# Mutating a minibinder against the bacterial ATP synthase epsilon chain

The target is the epsilon chain of bacterial ATP synthase, part of the enzyme's central stalk. Its binding site is a largely hydrophobic surface of strands and adjoining loops, with acidic residues alongside.

Target sequence: MKPFSVALVAPSQPLAIFRATALTVPGTSGSFGCLPGREPLVATLGLGLVHVTEEGGKEHWFAVTGGFFEMIDDMATILADALIPGATVQHPAHLRGKPLYFRQEYASDVAKVDIARAMLWRRLHPNEDA

Starting minibinder, 73 residues: SEEERIEALYDEIMSKFYAFLDENEETRDPELIEEFINSPDIQELLAKLPPEIRRIVLRVLRLFYQYWLAKKQ

The predicted pose of the binder on its target:
Amino acid sequence: MKPFSVALVAPSQPLAIFRATALTVPGTSGSFGCLPGREPLVATLGLGLVHVTEEGGKEHWFAVTGGFFEMIDDMATILADALIPGATVQHPAHLRGKPLYFRQEYASDVAKVDIARAMLWRRLHPNEDA
Amino acid sequence: SEEERIEALYDEIMSKFYAFLDENEETRDPELIEEFINSPDIQELLAKLPPEIRRIVLRVLRLFYQYWLAKKQ
Repeated sequence: MKPFSVALVAPSQPLAIFRATALTVPGTSGSFGCLPGREPLVATLGLGLVHVTEEGGKEHWFAVTGGFFEMIDDMATILADALIPGATVQHPAHLRGKPLYFRQEYASDVAKVDIARAMLWRRLHPNEDA
Repeated sequence: SEEERIEALYDEIMSKFYAFLDENEETRDPELIEEFINSPDIQELLAKLPPEIRRIVLRVLRLFYQYWLAKKQ
């Protein structure tokens, strides 16, 4: 698999650049995978998970509350409205044990962040009760 | 370290970029980003980045500005 660059950008976040062999992003119509060498692709991102697999197989998970995506040549750029890294994510207390139903068009920015945190945490801890 | 130096340069460029966005909140000019990029203080900061990182930062600035303009509608 040919590697490509991935840049994740969000307000008040440090620059994150990966050399990746796989990338999955949450398009507004559903999650999709990204590969190099195709036609330029732009997409609006919804609330959901970003999954990066580095050269060598190390995986990174993030949640975003929305944003924009561009894949041109061998570089993917993700602009996130808010970005939550999997390495430091904590489940919000008020959502523990609850199903995660939401309507993006009506959710506040705070609610979106909390839903994103819960979704990410549950993905990373599938054998634990929320 | 080189990683810390790069991160500090990126943080400074982005701090100035966010100020630029605030100063131009009422503007819809898609070409204004090039005036920001070509300003002497931004060019000086960009020149201190390794070439590969500089190209990435330039793409980030241009794409972010376009996204920001689109959200203002």

All structures and binding changes described here are computed predictions, unconfirmed by measurement.

Binder helix 4 supplies most of the starting interface. Its I56, V60, L63, F64 and Y67 lie against the target's strands, while R59 and K71 form salt bridges with target E70 and D81, respectively. From helix 1, Y10 meets target L15. Residues below belong to the binder unless marked as the target's.

## L63→G

The L63→G variant is predicted to bind worse than the starting design. Leucine sits among target F68, E70, T77 and L79, and with glycine the binder cannot be placed reliably. Lost packing or a more flexible helix may be responsible in this background.

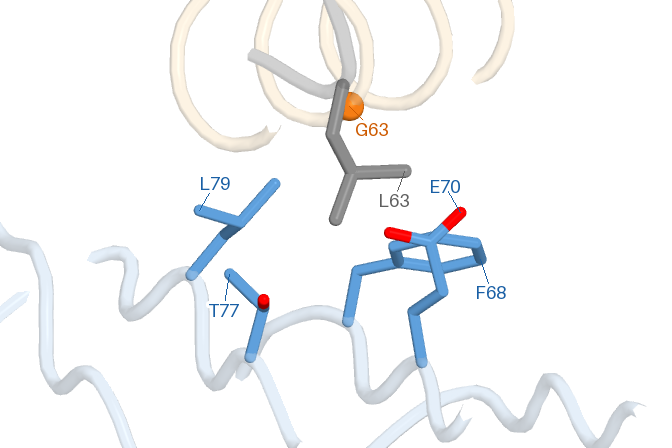
L63→G beside target F68, E70, T77 and L79, with the old side chain gray, the new residue orange and the target's residues blue. Only one of the repeated predictions is pictured each time, with dashes for its possible hydrogen bonds; the text goes by what most predictions agree on, which may be fewer bonds.

## I56→R/L63→F/F64→L

Together, I56→R/L63→F/F64→L are predicted to be very damaging. The original residues cover a hydrophobic stretch that includes target I17, M75, F68, V9 and L79. The variant has no dependable pose, so the added charge cannot be separated from the changes in shape.

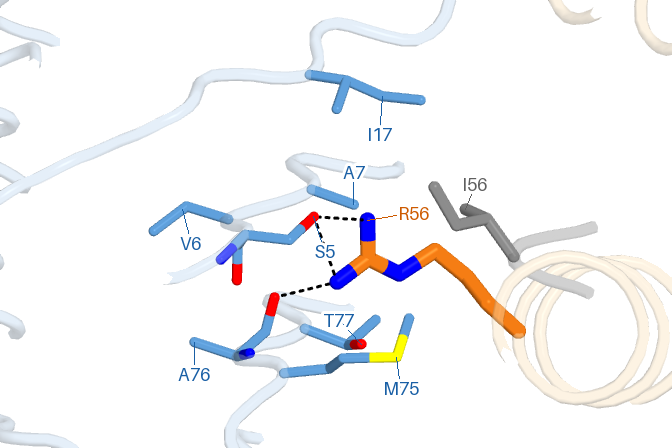
I56→R near target A7, I17 and M75.

## Y10→F

With Y10→F, the design is expected to be a weaker binder, and the starting sequence stays. Tyrosine rests on target L15, and phenylalanine lacks only its hydroxyl. The new binding geometry is uncertain, so contacts do not explain the loss.

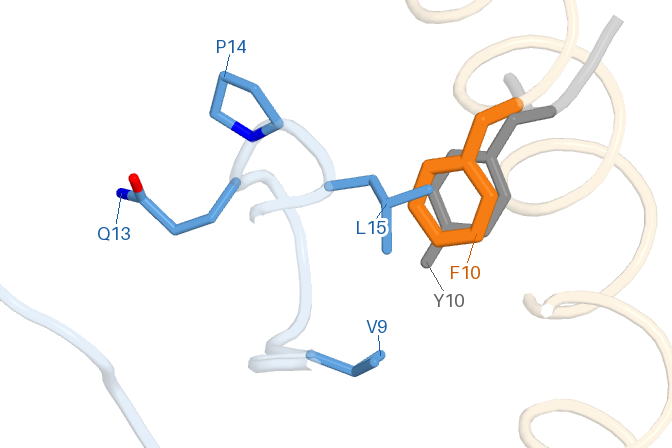
Y10→F near target P14 and L15.

## E25→P/E52→D/F64→Y

The combination E25→P/E52→D/F64→Y is predicted to be advantageous and becomes the best design so far. Positions 25, in a loop, and 52, in helix 4, make no lasting target contact before or after. F64 lies against target V9 and L79, whereas Y64 keeps only L79 here. These contacts leave the gain unexplained, and no single mutation can be credited.

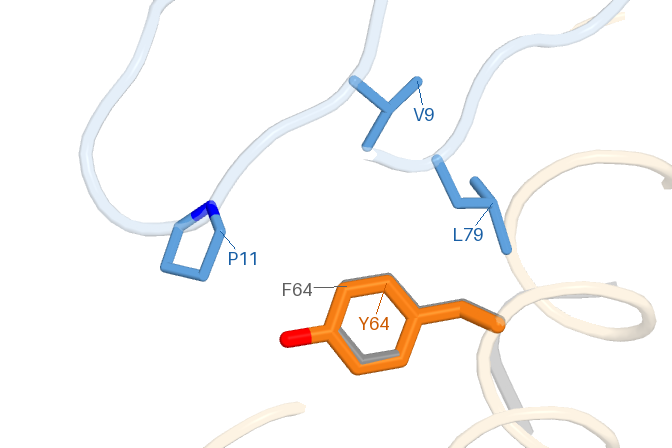
F64→Y beside target V9, P11 and L79.

## Y10→W/I56→F/Y67→L

The Y10→W/I56→F/Y67→L variant is predicted to bind far worse than the best design so far. Y67 covers target G67, F68 and L79 and hydrogen-bonds to target D81, which leucine's side chain cannot do. The other mutations add bulk near target L15, I17 and M75. Without a trustworthy pose, any of them could be responsible.

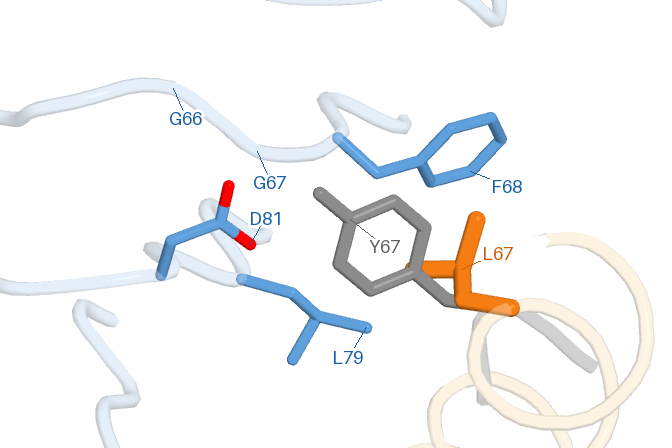
Y67→L beside target G67, F68, L79 and D81.

## E7→F/L63→V/Y64→R

A much weaker binder is expected from E7→F/L63→V/Y64→R. E7 only grazes target P14, but L63 and Y64 both meet target L79. The variant's placement is unresolved, though a shorter side chain and a new charge plausibly suit this hydrophobic patch poorly.

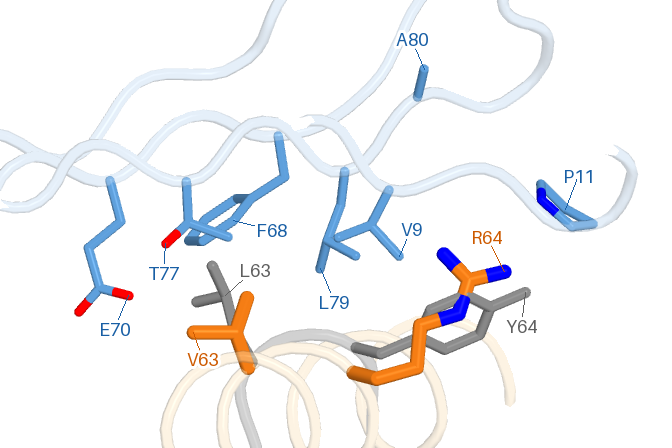
L63→V/Y64→R near target V9, F68, T77 and L79.

## Y10→E

Y10→E is predicted to be highly advantageous and is carried forward. Glutamate still touches target L15, but now M14 and V60 reach that leucine too, and Y18 gains a hydrogen bond to the backbone of target A10. Removing the bulky ring may let both helices settle closer to the target.

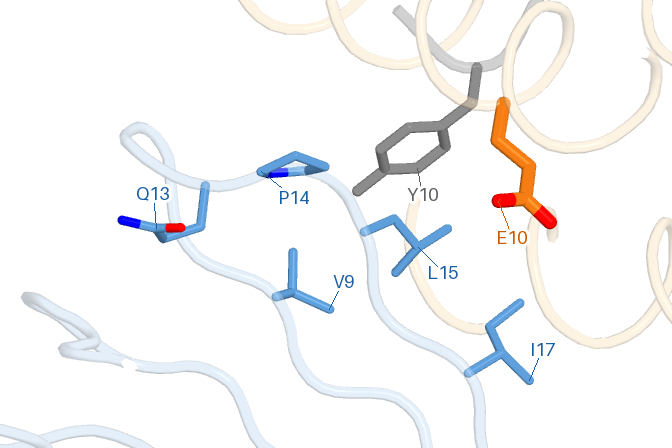
Y10→E near target P14, L15 and I17.

## Y18→L

Against this new best design so far, Y18→L is predicted to bind much worse. In helix 1, Y18 bonds to the backbone of target A10 and leans on target P11. Leucine loses the bond and scarcely reaches the proline, while E10 leaves target L15. The side chain seems too short for this loop.

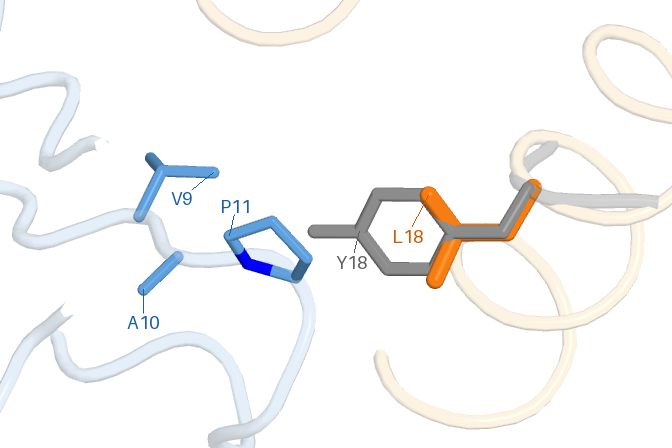
Y18→L beside target V9, A10 and P11.

## Y18→N

Y18→N is predicted to be severely damaging. Asparagine holds none of tyrosine's contacts, which suggests that polarity cannot replace reach. Elsewhere, R55 meets target M75 and I56 meets target S5, but E10 loses target L15 and R59 loses its salt bridge to target E70.

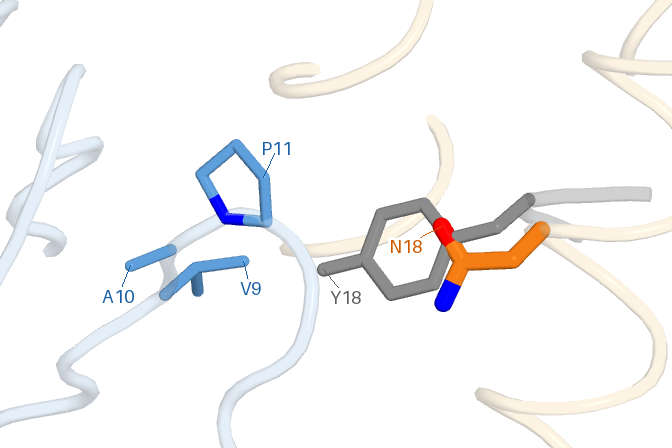
Y18→N beside target V9, A10 and P11.

## R59→V/V60→M

The R59→V/V60→M variant is expected to be a far weaker binder. Valine cannot reproduce R59's salt bridge to target E70, and methionine may crowd the space V60 fills against target V9 and L15. Both explanations are tentative because no reliable complex emerges.

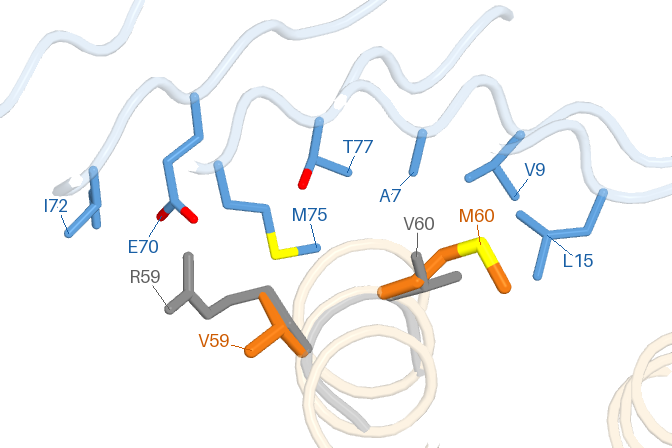
R59→V/V60→M, overlaid on the earlier design's pose, near target V9, L15, E70 and M75.

## V60→F

On its own, V60→F is predicted to bind far worse. Valine nestles against target V9 and L15, whereas the phenylalanine variant has no well-defined binding position. There is probably too little room for a ring.

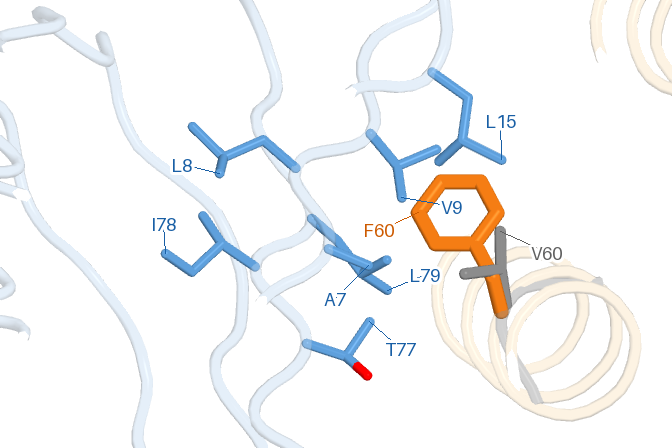
V60→F, overlaid on the earlier design's pose, near target V9, L15 and L79.

## E10→F

E10→F is predicted to be strongly damaging. Phenylalanine keeps the contact with target L15, but M14 and V60 lose theirs. This supports the idea that a ring at position 10 obstructs its neighbours' packing.

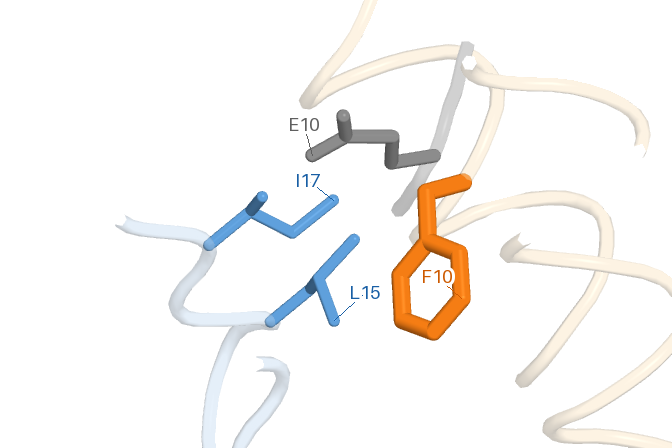
E10→F beside target L15 and I17.

## Y67→F

A weaker binder is expected from Y67→F. The ring stays on target F68 and L79 but gives up the contact with target G67 and the hydrogen bond to target D81. Tyrosine's hydroxyl appears useful where the hydrophobic surface meets an acidic loop residue.

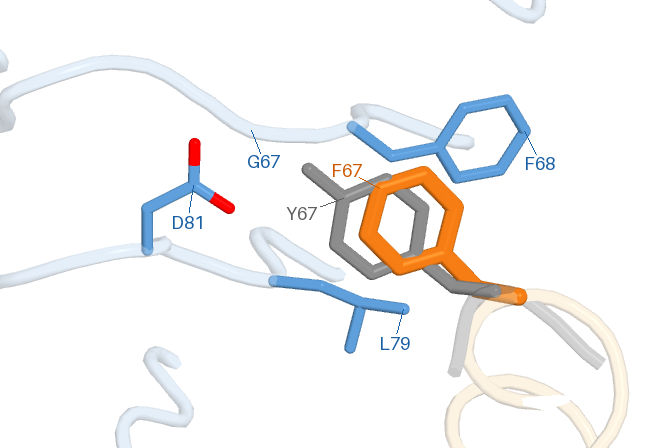
Y67→F beside target G67, F68, L79 and D81.

## V57→I/R59→Y

The pair V57→I/R59→Y is predicted to bind worse. Position 57 only brushes target L15 in either form. Y59 replaces the salt bridge to target E70 with a hydrogen bond and leaves target M75, while V60 loses target L15. A neutral donor may be a poorer partner for the carboxylate.

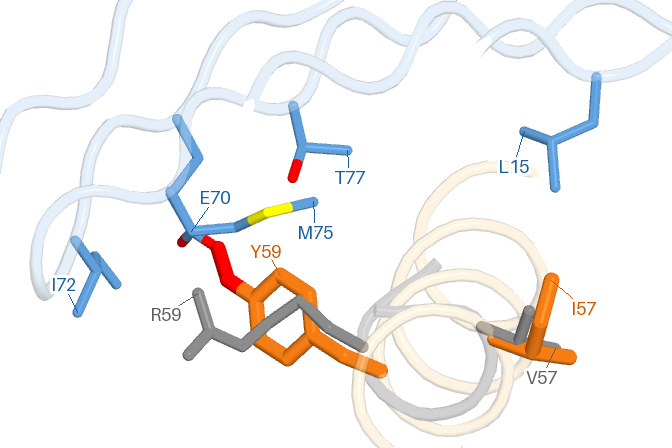
V57→I/R59→Y near target L15, E70 and M75.

## M14→L/L63→M/Y67→N

M14→L/L63→M/Y67→N is predicted to be very damaging. L14 retains target L15, and M63 adds target F69 to leucine's contacts. N67, however, touches only target L79, losing the rest of tyrosine's packing and its bond to target D81. That loss is a plausible cause, though it is not isolated.

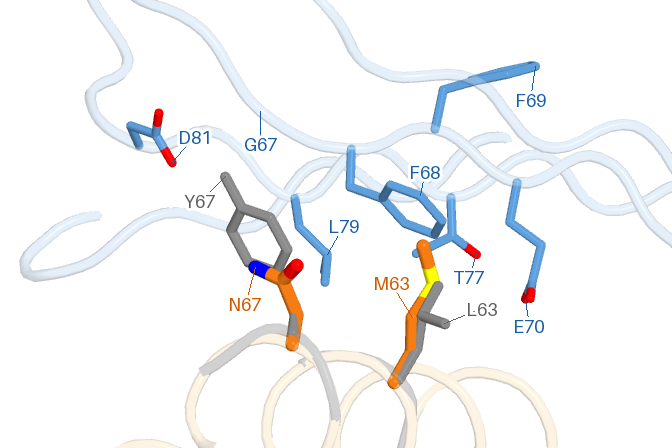
L63→M/Y67→N near target F68, F69, L79 and D81.

## L63→M/Y64→F

With L63→M/Y64→F, the design is predicted to bind much worse. Both positions keep their partners, with M63 adding target F69 and F64 adding target P11, while M14 loses target L15. These changes do not readily explain so large a drop, a reminder that more contact need not mean a better fit.

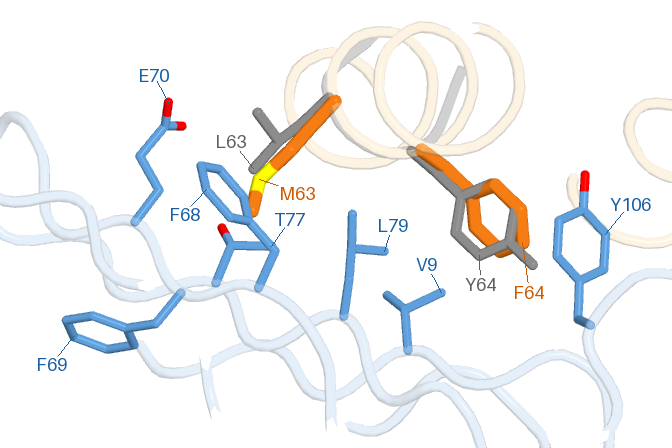
L63→M/Y64→F near target V9, F68, F69 and L79.

## Y18→W/L63→G

Y18→W/L63→G is expected to give a stronger binder and becomes the best design so far. Tryptophan trades tyrosine's hydrogen bond for packing across target V9, A10 and P11. Glycine gives up leucine's packing and merely skims target E70 and L79, but R59 and Y64 gain hydrogen bonds to the backbone of target M75 and A80, respectively.

L63→G alone is predicted to be damaging in the starting design. Here tryptophan may outweigh that cost, or glycine may allow a closer approach in the changed background.

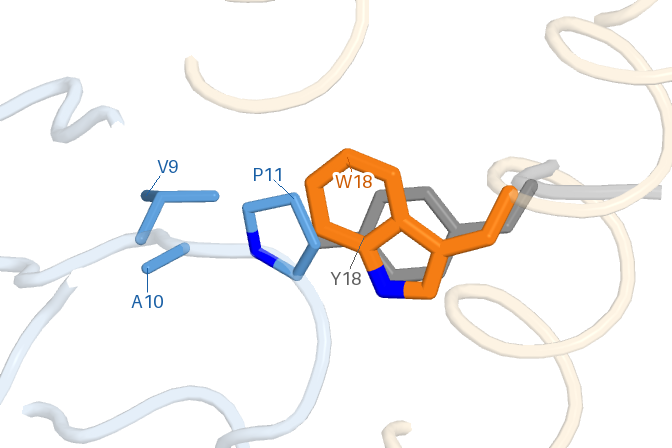
Y18→W beside target V9, A10 and P11.

## V57→T/R59→F/Y64→R

The V57→T/R59→F/Y64→R variant is predicted to bind far worse. V57 hardly reaches target L15, but R59 pairs with target E70 and bonds to the backbone of target I72 and M75, while Y64 covers target V9 and L79. The new pose is uncertain, and losing both the salt bridge and that aromatic packing is a likely cause.

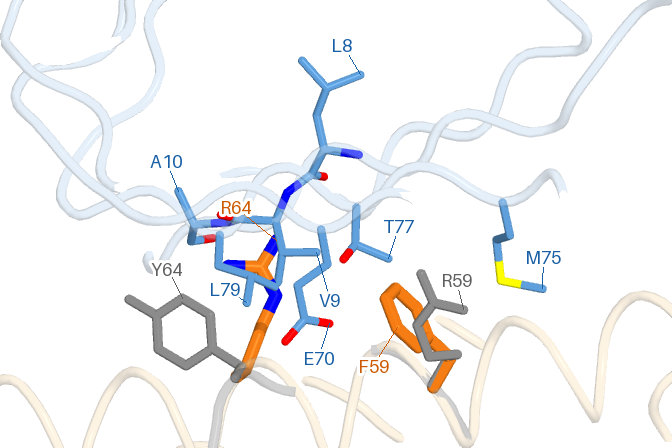
R59→F/Y64→R, overlaid on the earlier design's pose, near target V9, E70, M75 and L79.

## I56→Y

I56→Y is predicted to be highly damaging. Tyrosine keeps isoleucine's contacts with target I17 and M75, adds packing against target S5 and A7, and hydrogen-bonds to the nearby target backbone. Yet R59 switches its salt bridge from target E70 to D73 and loses its bond to target M75. The larger residue seems to gain contacts at its neighbour's expense.

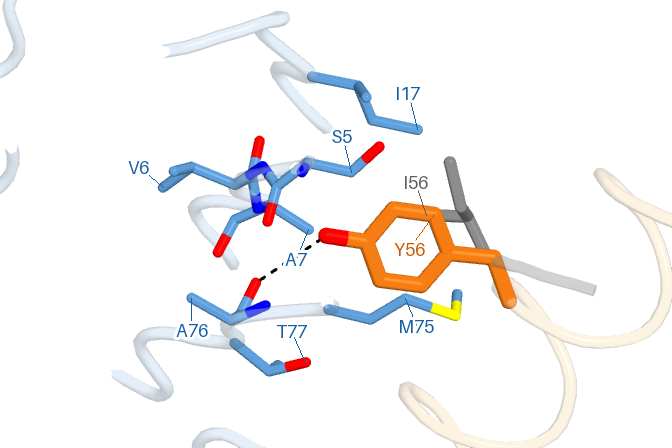
I56→Y near target S5, A7, I17 and M75.

## Y10→E/Y18→W/E25→P/E52→D/L63→G/F64→Y

The best design overall carries these mutations. It is predicted to bind far better than the start, and its interface is modelled with confidence.

Final sequence: SEEERIEALEDEIMSKFWAFLDENPETRDPELIEEFINSPDIQELLAKLPPDIRRIVLRVLRGYYQYWLAKKQ

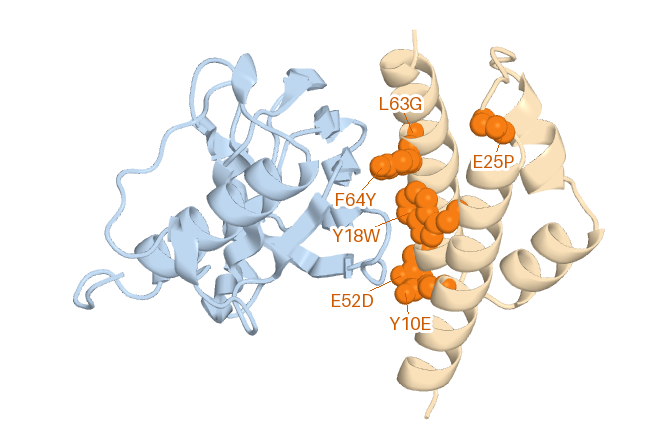
The final complex, with the target pale blue, the binder pale orange and side chains that differ from the start as orange spheres.

## What this target wants from a binder

On helix 4, the predictions favor compact hydrophobic residues at I56, against target I17 and M75, and at V60, against target V9 and L15. Tyrosines at 64 and 67 cover target L79 and hydrogen-bond to the target's A80 backbone and D81, respectively. Positive charges meet the acids: R59 pairs with target E70, and K71, which is never varied, with target D81.

On helix 1, they favor a large aromatic residue at 18 to reach target A10 and P11, and glutamate at 10, which appears to let M14 settle on target L15.

They disfavor rings at 10, 56 and 60, short side chains at 18, loss of the hydroxyl at 67, and every tested combination that removes R59 or puts arginine at 64. Position 63 calls for caution, since glycine is favored there only in the design that also carries W18.